# A nanobody against a DUF721 domain-containing protein

The target was a DUF721 domain-containing protein from Actinomycetota: MNREPEKINPNNNSLGINFKNSKKIENYITNSHYKWAEDVVAGPVLGDTLVVYVDNSRVKKIVQLDEQNLLINIEKNTKISLKNIDIQISNLKQ

The starting nanobody, numbered sequentially along its chain: QVQLQESGGGLVQAGGSLRLSCAASGSNLRGYYKGWYRQAPGKQREFVAISFMEYAEYAGSVKGRFTISRDNAKNTVYLQMNSLEPEDTAVYYCNVGRKGREYWGQGTQVTVSA

The predicted pose of the binder on its target:
């Protein structure tokens, strides 16, 4: 059986991943007051957008309610200015 | 605790190919940053490749020749190394990280002869 490894999109242009900033923001969220922090995969940062992966629509809505507050607190705590959060539903198995 | 075991290193002639494997146990690697680093004798460890979810980045010296990938069912990260050059000779280390915690394998030797 020909099994292909999971594709990894190398489609990085001038707005590609900032891994350094992604790790800083992940660490901030992990240590934050947000009750949902343990239920998500926070990152990566693509240009001025933070991607947040969640398991289901319930968690997505909870994170959405905190979006404006989160962007402000990220800038305060990491000095990284972001404009948007992109919340994607994905199966996050433990 | 995540435990990592690299394999697939060896001796290869210049222009050849190798595929390194990094098998993980103790945790599912989804949501982890996954990377490969290398260290030649007398040099500092240097970045080779990193991936996170569906995204990847490579060191300039290996871009186009090396490809990072993964097999979630086997909980394994790969580094496909093509068009190998003697300057690629090093111990290659697998690294995974999440939420400020990092784990390293013990390394696998790659030797590229002229």
């Amino acid at each position: 059986m020909n099994r292909e490894p999971e594709k990894i999109n190398p489609n990085n242009n001038s707005l590609g991943i900032n891994f350094k900033n992604s790790k800083k923001i992940e660490n901030y969220i992990t240590n934050s007051h947000y009750k949902w922090a343990e239920d998500v995969v926070a990152g990566p940062v693509l240009g001025d957008t933070l991607v947040v992966y969640v398991d289901n629509s319930r968690v997505k809505k909870i994170v959405q309610l905190d979006e404006q507050n989160l962007l402000i607190n990220i800038e305060k705590n990491t000095k990284i200015s972001l404009k948007n959060i992109d919340i994607q539903i994905s199966n996050l198995k433990q | 605790q995540v435990q990592l075991q690299e394999s697939g290193g060896g001796l290869v002639q210049a222009g050849g190919s190798l595929r390194l494997s990094c098998a993980a146990s103790g945790s599912n690697l989804r949501g982890y940053y996954k990377g490969w680093y290398r260290q030649a004798p007398g040099k500092q460890r240097e970045f080779v490749a990193i991936s996170f979810m569906e995204y990847a980045e490579y060191a300039g010296s290996v871009k186009g020749r090396f490809t990072i990938s993964r097999d979630n069912a086997k909980n394994t990260v790969y580094l496909q190394m093509n068009s190998l050059e003697p300057e690629d000779t090093a111990v290659y280390y697998c690294n995974v990280g999440r939420k400020g915690r990092e784990y390293w394998g013990q390394g696998t030797q790659v030797t590229v002869s002229a």

All structures and binding outcomes here were predicted by computer, and none was measured in an experiment.

## CDR2 and its neighboring loops

The first variant, I50M+R98I, was predicted to be neutral. In CDR2, methionine rested on the target's F19 as isoleucine had. In CDR3, R98 had only grazed the target, whereas I98 packed against target V41. The nanobody's Y33 gained a hydrogen bond and its E54 lost one, so the changes may have balanced. The starting sequence remained the best design so far.

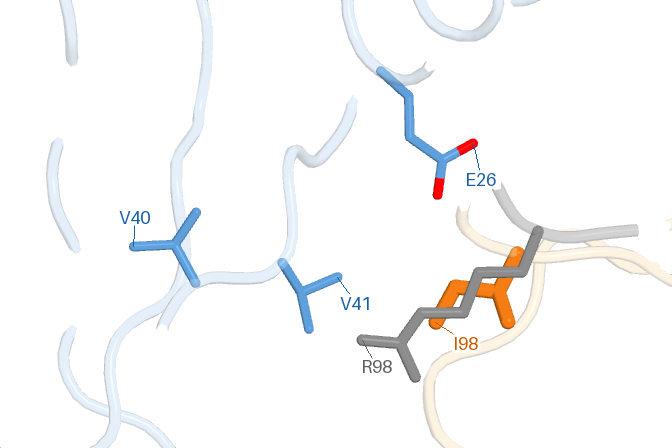
R98I near target E26, V40 and V41, with the old side chain gray, the new one orange and target residues blue. Throughout, dashed lines are the polar contacts of just the one model drawn; a bond that most other predictions lack is treated as absent in the text.

Y55R+K99R gave a poorer predicted binder and was set aside. The nanobody's Y55 had covered a nonpolar patch formed by target I17, P44 and L46. Arginine hydrogen-bonded to target Y53 but no longer reached P44. In CDR3, R99 added hydrogen bonds to the target backbone but stopped packing on E26, and the nanobody's Y33 left target F19. The new polar contacts apparently did not make up for the lost packing.

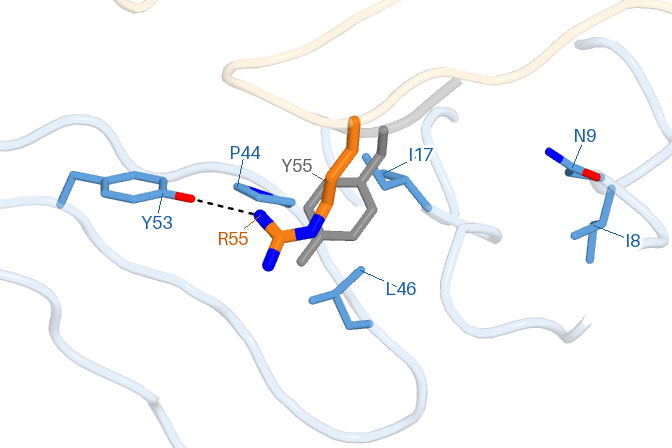
Y55R beside target I17, P44, L46 and Y53.

Predicted binding was much weaker for R30L+Y55H+G100D, which had no reliable pose. In CDR1, R30 had hydrogen-bonded to target S90 and N91, something a leucine side chain cannot do. Histidine offered a smaller, more polar ring than Y55, and aspartate replaced a flexible CDR3 glycine near target N27. Any of these could have been responsible.

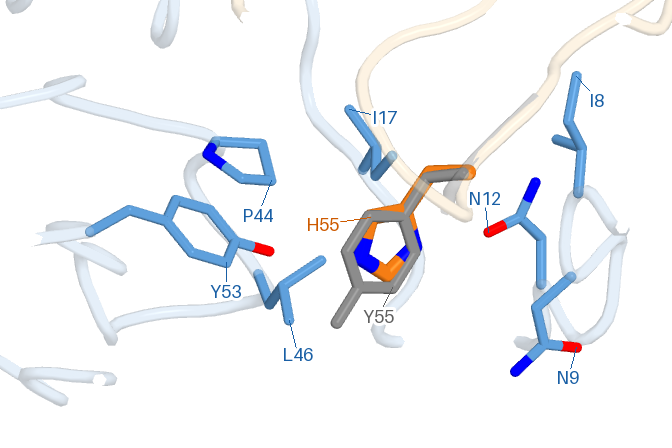
Y55H laid onto the earlier design's pose, near target I17, P44 and L46.

E54Y+Y55R+E57A, all in CDR2, was also a large predicted loss. The original residues had supplied a hydrogen bond to target Y53, cover for the nonpolar patch and packing on target F19, respectively. Without a trustworthy pose, the cost could not be divided among them.

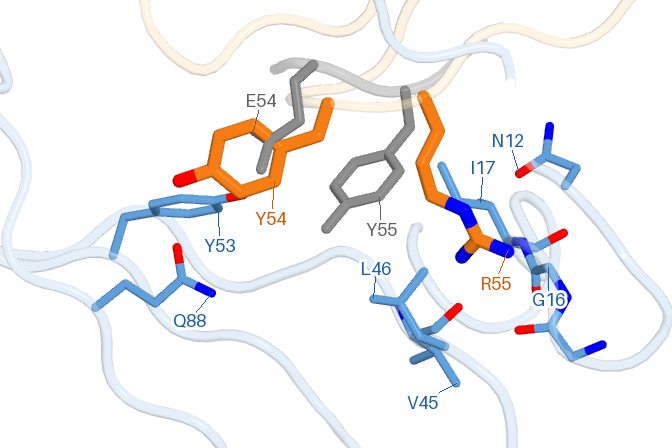
Y55R and E54Y laid onto the earlier design's pose, near target I17, L46 and Y53.

E54R+G100N was expected to hurt badly. It reversed the charge of the residue that had bonded to target Y53 and again removed the glycine near target N27. No dependable pose emerged, this time with the nanobody's Y55 intact.

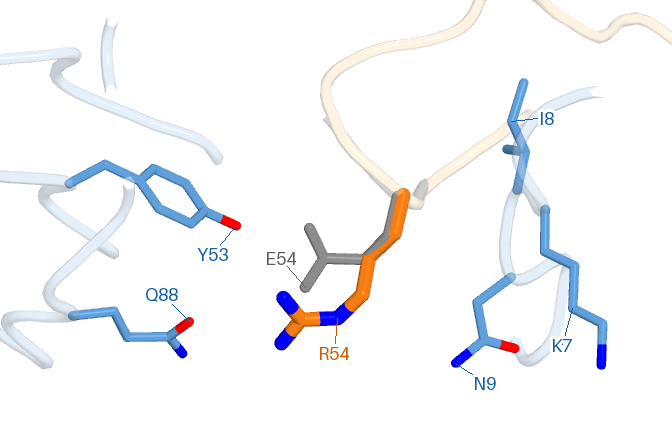
E54R laid onto the earlier design's pose, near target K7, I8 and Y53.

## CDR1 and the target's strands

G31F+S51T was predicted to be beneficial and became the best design so far. The CDR1 glycine had hardly met the target, but phenylalanine packed against target V41, Y53 and L92. In CDR2, position 51 stayed at the margin of the interface. Burying more nonpolar surface with F31 was the likelier explanation, although the mutations were not tested separately. The predicted gain came even though the nanobody's F52 left target V41 and its E54 lost the bond to target Y53.

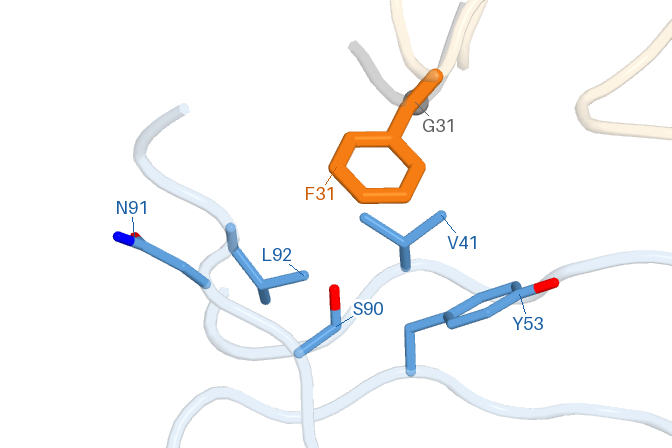
G31F among target V41, Y53 and L92.

With Y33D+Y58F, predicted binding was weaker, and neither mutation was kept. Y33 in CDR1 had lain against target F19, S22 and K23. Aspartate gave up that packing and put a negative charge close to target E26. Since F58 in CDR2 preserved the tyrosine's contact with target P10, position 33 was the more probable cause.

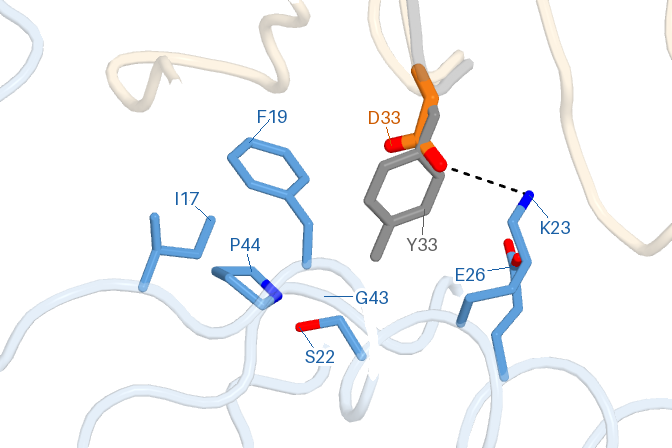
Y33D near target F19, S22, K23 and E26.

## The far end of CDR2

E57V+Y58W made a better predicted binder, and both mutations were carried forward. Valine kept the glutamate's contact with target F19 and added I17, while the larger tryptophan ring extended from target P10 to N11. The nanobody's Y55 also reached F19, and its E54 regained the bond to target Y53. Broader packing plausibly accounted for the improvement.

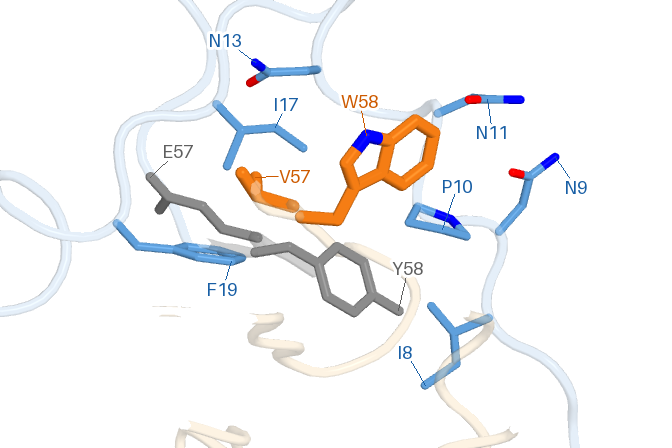
Y58W and E57V alongside target P10, N11, I17 and F19.

M53L+V57E left predicted binding about the same, so the best design so far stood. Leucine packed on target Y53 as methionine had, and the restored glutamate kept target F19 but lost I17. This hinted that W58 had mattered more than valine in the previous variant, though L53 or small contact gains elsewhere could have masked a cost.

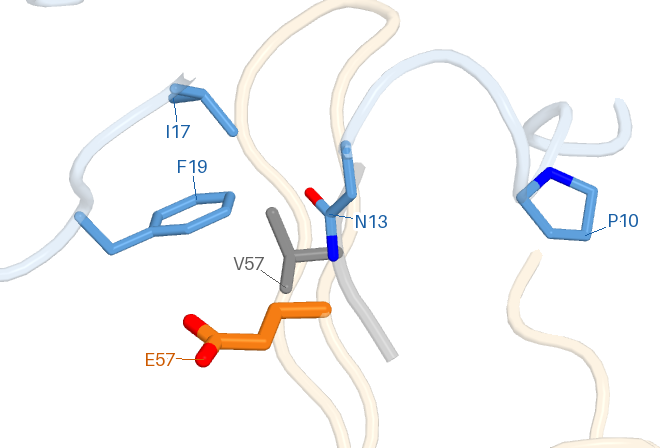
V57E near target I17 and F19.

## The aromatic center of the interface

R30K+Y55S+G100N was predicted to be strongly deleterious and could not be placed on the target with confidence. By now the nanobody's Y55 touched target L15, I17, F19, P44 and L46, a surface that serine is too small to cover. Lysine also shortened the side chain that had bonded to the backbone of target N91 and Q94, and G100 was replaced again, so the cause remained ambiguous.

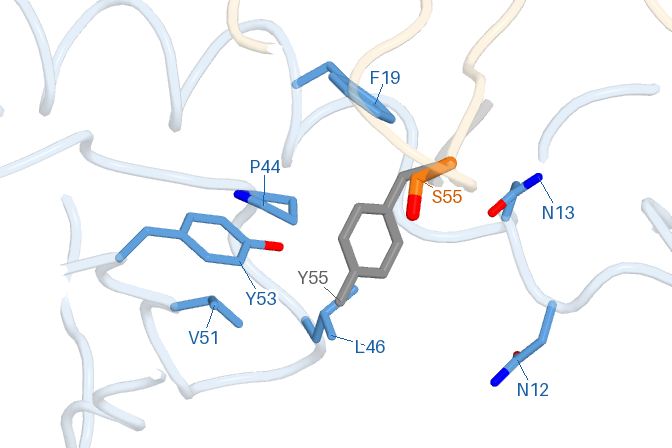
Y55S near target F19, P44 and L46.

A large predicted loss followed from F52Y+R98V. F52 in CDR2 had packed on target F19, G43 and P44. Tyrosine formed a hydrogen bond to the backbone of target A42 but left F19, as did the nanobody's Y55. V98 hardly touched the target, much like R98, and the neighboring K99 stopped packing on target E26. Satisfying the new hydroxyl may have drawn the ring away from a more valuable hydrophobic contact.

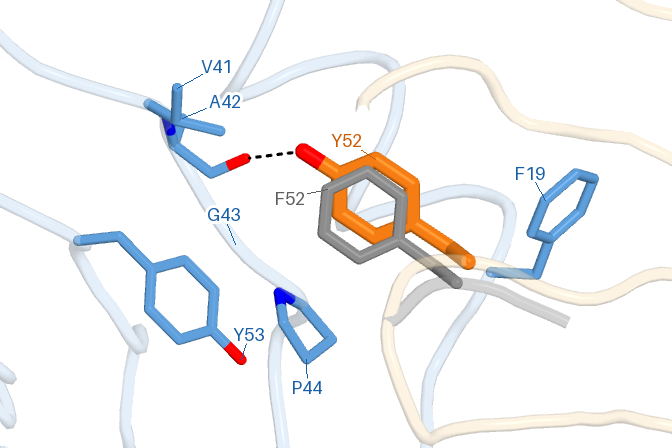
F52Y beside target F19, A42, G43 and P44.

F31Y+Y33L, both in CDR1, gave a far poorer predicted binder. Y31 retained target V41 and L92, while L33 kept F19 and K23 but lost S22. Elsewhere, the nanobody's Y55 lost target F19, E54 its hydrogen bond and K99 its packing on target E26. Leucine may have been a poor substitute for a flat ring, but these modest changes did not fully explain so large a drop.

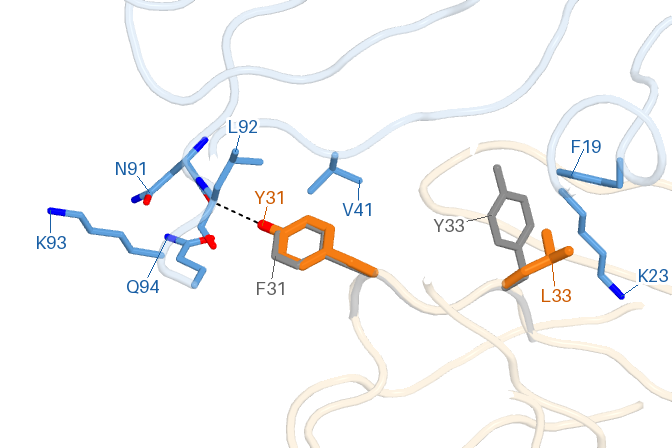
F31Y and Y33L near target F19, K23, V41 and L92, with the old binder laid onto the new pose.

Predicted binding became much weaker with F52P+R98I, and no credible pose was found. Proline removed the ring that had lain on target F19, G43 and P44, and it would also constrain the CDR2 backbone. R98I had been tolerated in the first variant, which made proline the stronger suspect.

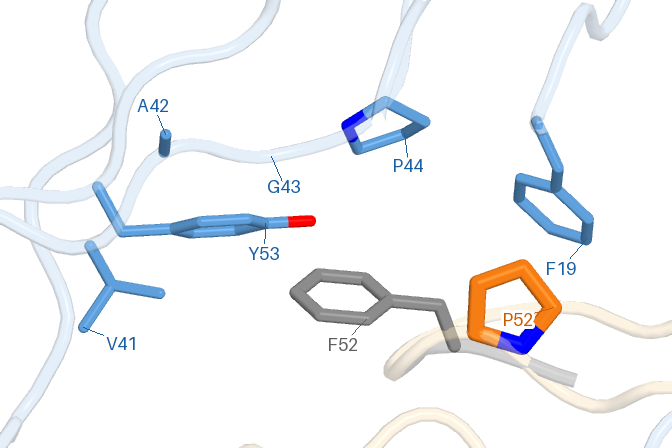
F52P laid onto the earlier design's pose, near target F19, G43 and P44.

Y33G+Y55E was likewise expected to hurt severely and yielded no reliable pose. Both tyrosines had touched target F19. Glycine left nothing to pack against the helix carrying that residue, and glutamate offered a charge to the nonpolar patch around target I17 and L46.

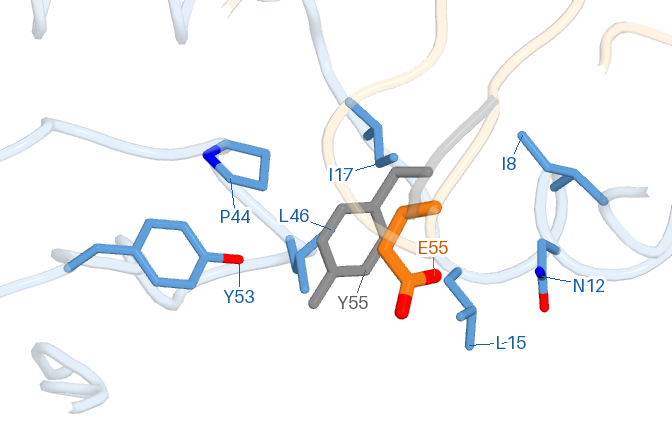
Y55E near target L15, I17, P44 and L46.

## The edges of the interface and CDR3

F31L+V57F was a predicted loss and was not adopted. L31 kept target V41 but no longer reached L92, and the nearby R30 lost its bond to target Q94. F57 added target N13 to the valine's contacts, but the nanobody's Y55 lost target F19. The smaller residue at 31 or crowding at 57 could each have contributed.

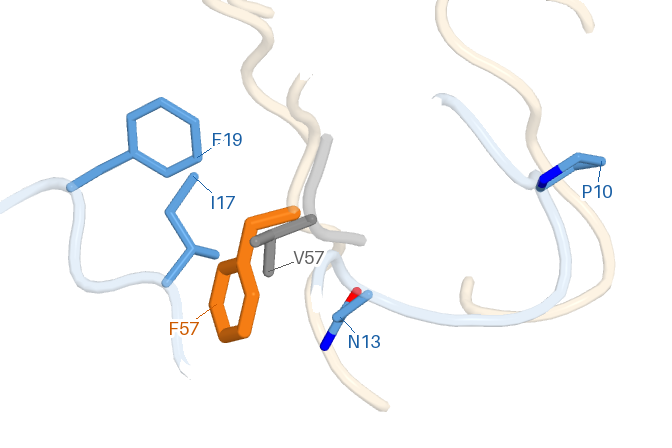
V57F near target N13, I17 and F19.

F31L+R98N was predicted to be highly deleterious. This time leucine touched both target V41 and L92, and N98 only brushed target E26, as arginine had. The nanobody shifted on the target, but the individual contacts gave no clear reason for the outcome.

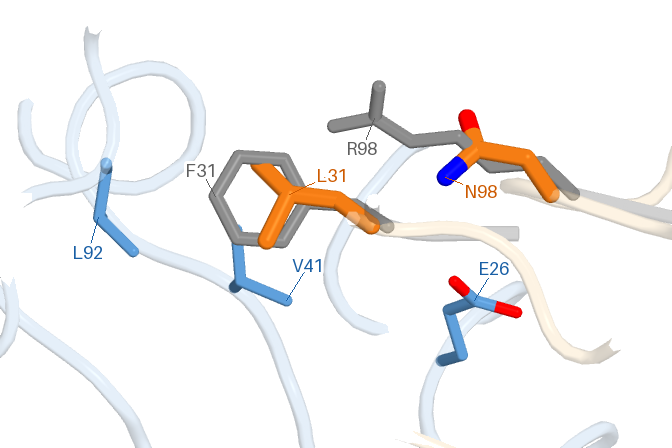
F31L and R98N near target E26, V41 and L92.

M53L+V57E+K99G was expected to help and became the best design so far. L53 again packed on target Y53, and E57 on target F19. That pair had been neutral on the same background, so the comparison pointed to K99G. Lysine had packed on target E26 and T30, with a backbone hydrogen bond to E26. Glycine lost the packing, but its backbone bonded to both target E26 and N31. The nanobody's G100 now bonded to target N27, and R98 formed a salt bridge with E26. Removing the side chain probably let CDR3 settle closer to this polar helix.

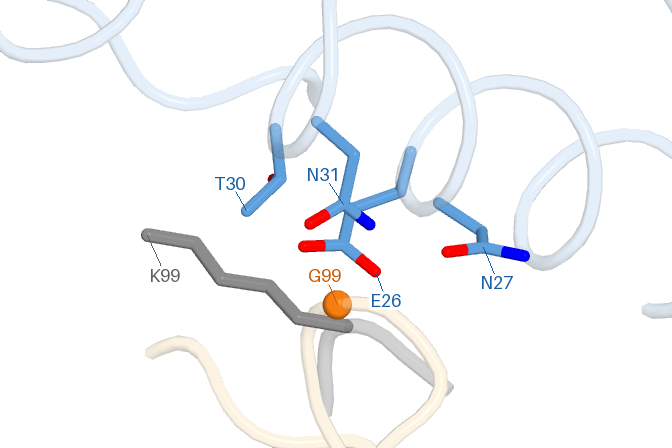
K99G beside target E26, N27, T30 and N31.

I50L+E54S made no appreciable difference to predicted binding and was not kept. Leucine took over the isoleucine's contact with target F19. E54 had already lost its bond to target Y53, and serine was similarly peripheral, so little changed at either CDR2 position.

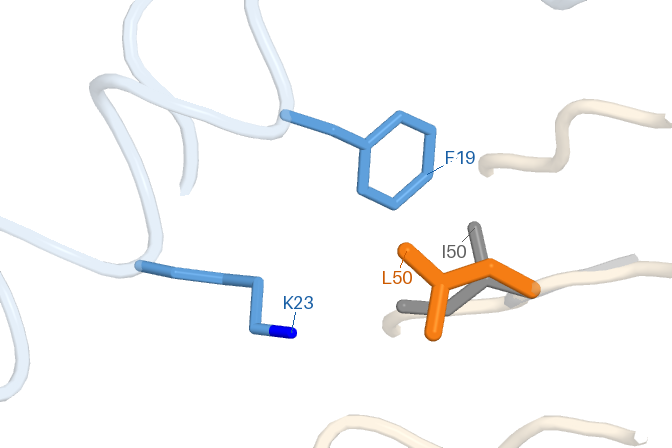
I50L near target F19 and K23.

## What the target wants from a binder

The best design overall carried G31F, S51T, M53L, Y58W and K99G, with position 57 back at glutamate. It was a far better predicted binder than the starting nanobody, and its interface was modelled with confidence.

Its sequence: QVQLQESGGGLVQAGGSLRLSCAASGSNLRFYYKGWYRQAPGKQREFVAITFLEYAEWAGSVKGRFTISRDNAKNTVYLQMNSLEPEDTAVYYCNVGRGGREYWGQGTQVTVSA

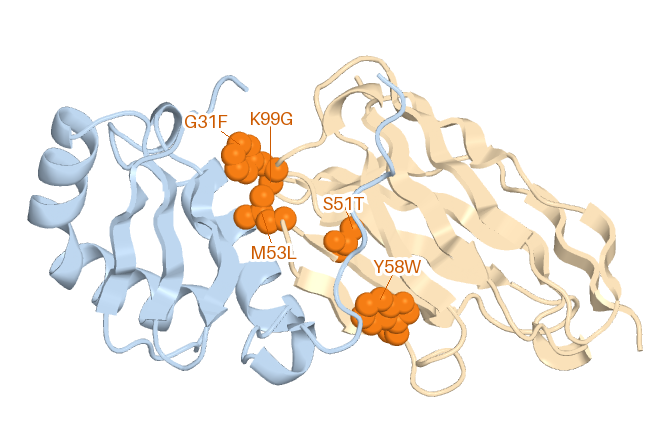
The whole final complex, with the target pale blue, the nanobody pale orange and side chains that differ from the start shown as orange spheres.

The predictions favored an aromatic center, with the nanobody's Y33, F52 and Y55 gathered around target F19 and covering the neighboring helix and the P44 and L46 patch. Every variant that replaced one of these rings was a predicted loss, although each also carried other mutations. Large rings were favored on the flanks too, with F31 against target V41 and L92, and W58 along target I8 to P10.

Polar contacts held the edges in the model. The nanobody's R30 bonded to target S90 and N91, and framework residues I68 and R70 paired with the backbone of target I8 and E6. In CDR3, the predictions favored glycines at 99 and 100, whose backbone could bond to the target helix, with R98 facing target E26.

There was more freedom in the rest of CDR2. Position 50 tolerated isoleucine, leucine or methionine, 53 methionine or leucine, 54 glutamate or serine, and 57 glutamate or valine. The predictions argued against small or charged replacements for the central rings, an acidic side chain at 33 near target E26, and trading hydrophobic packing for extra hydrogen bonds.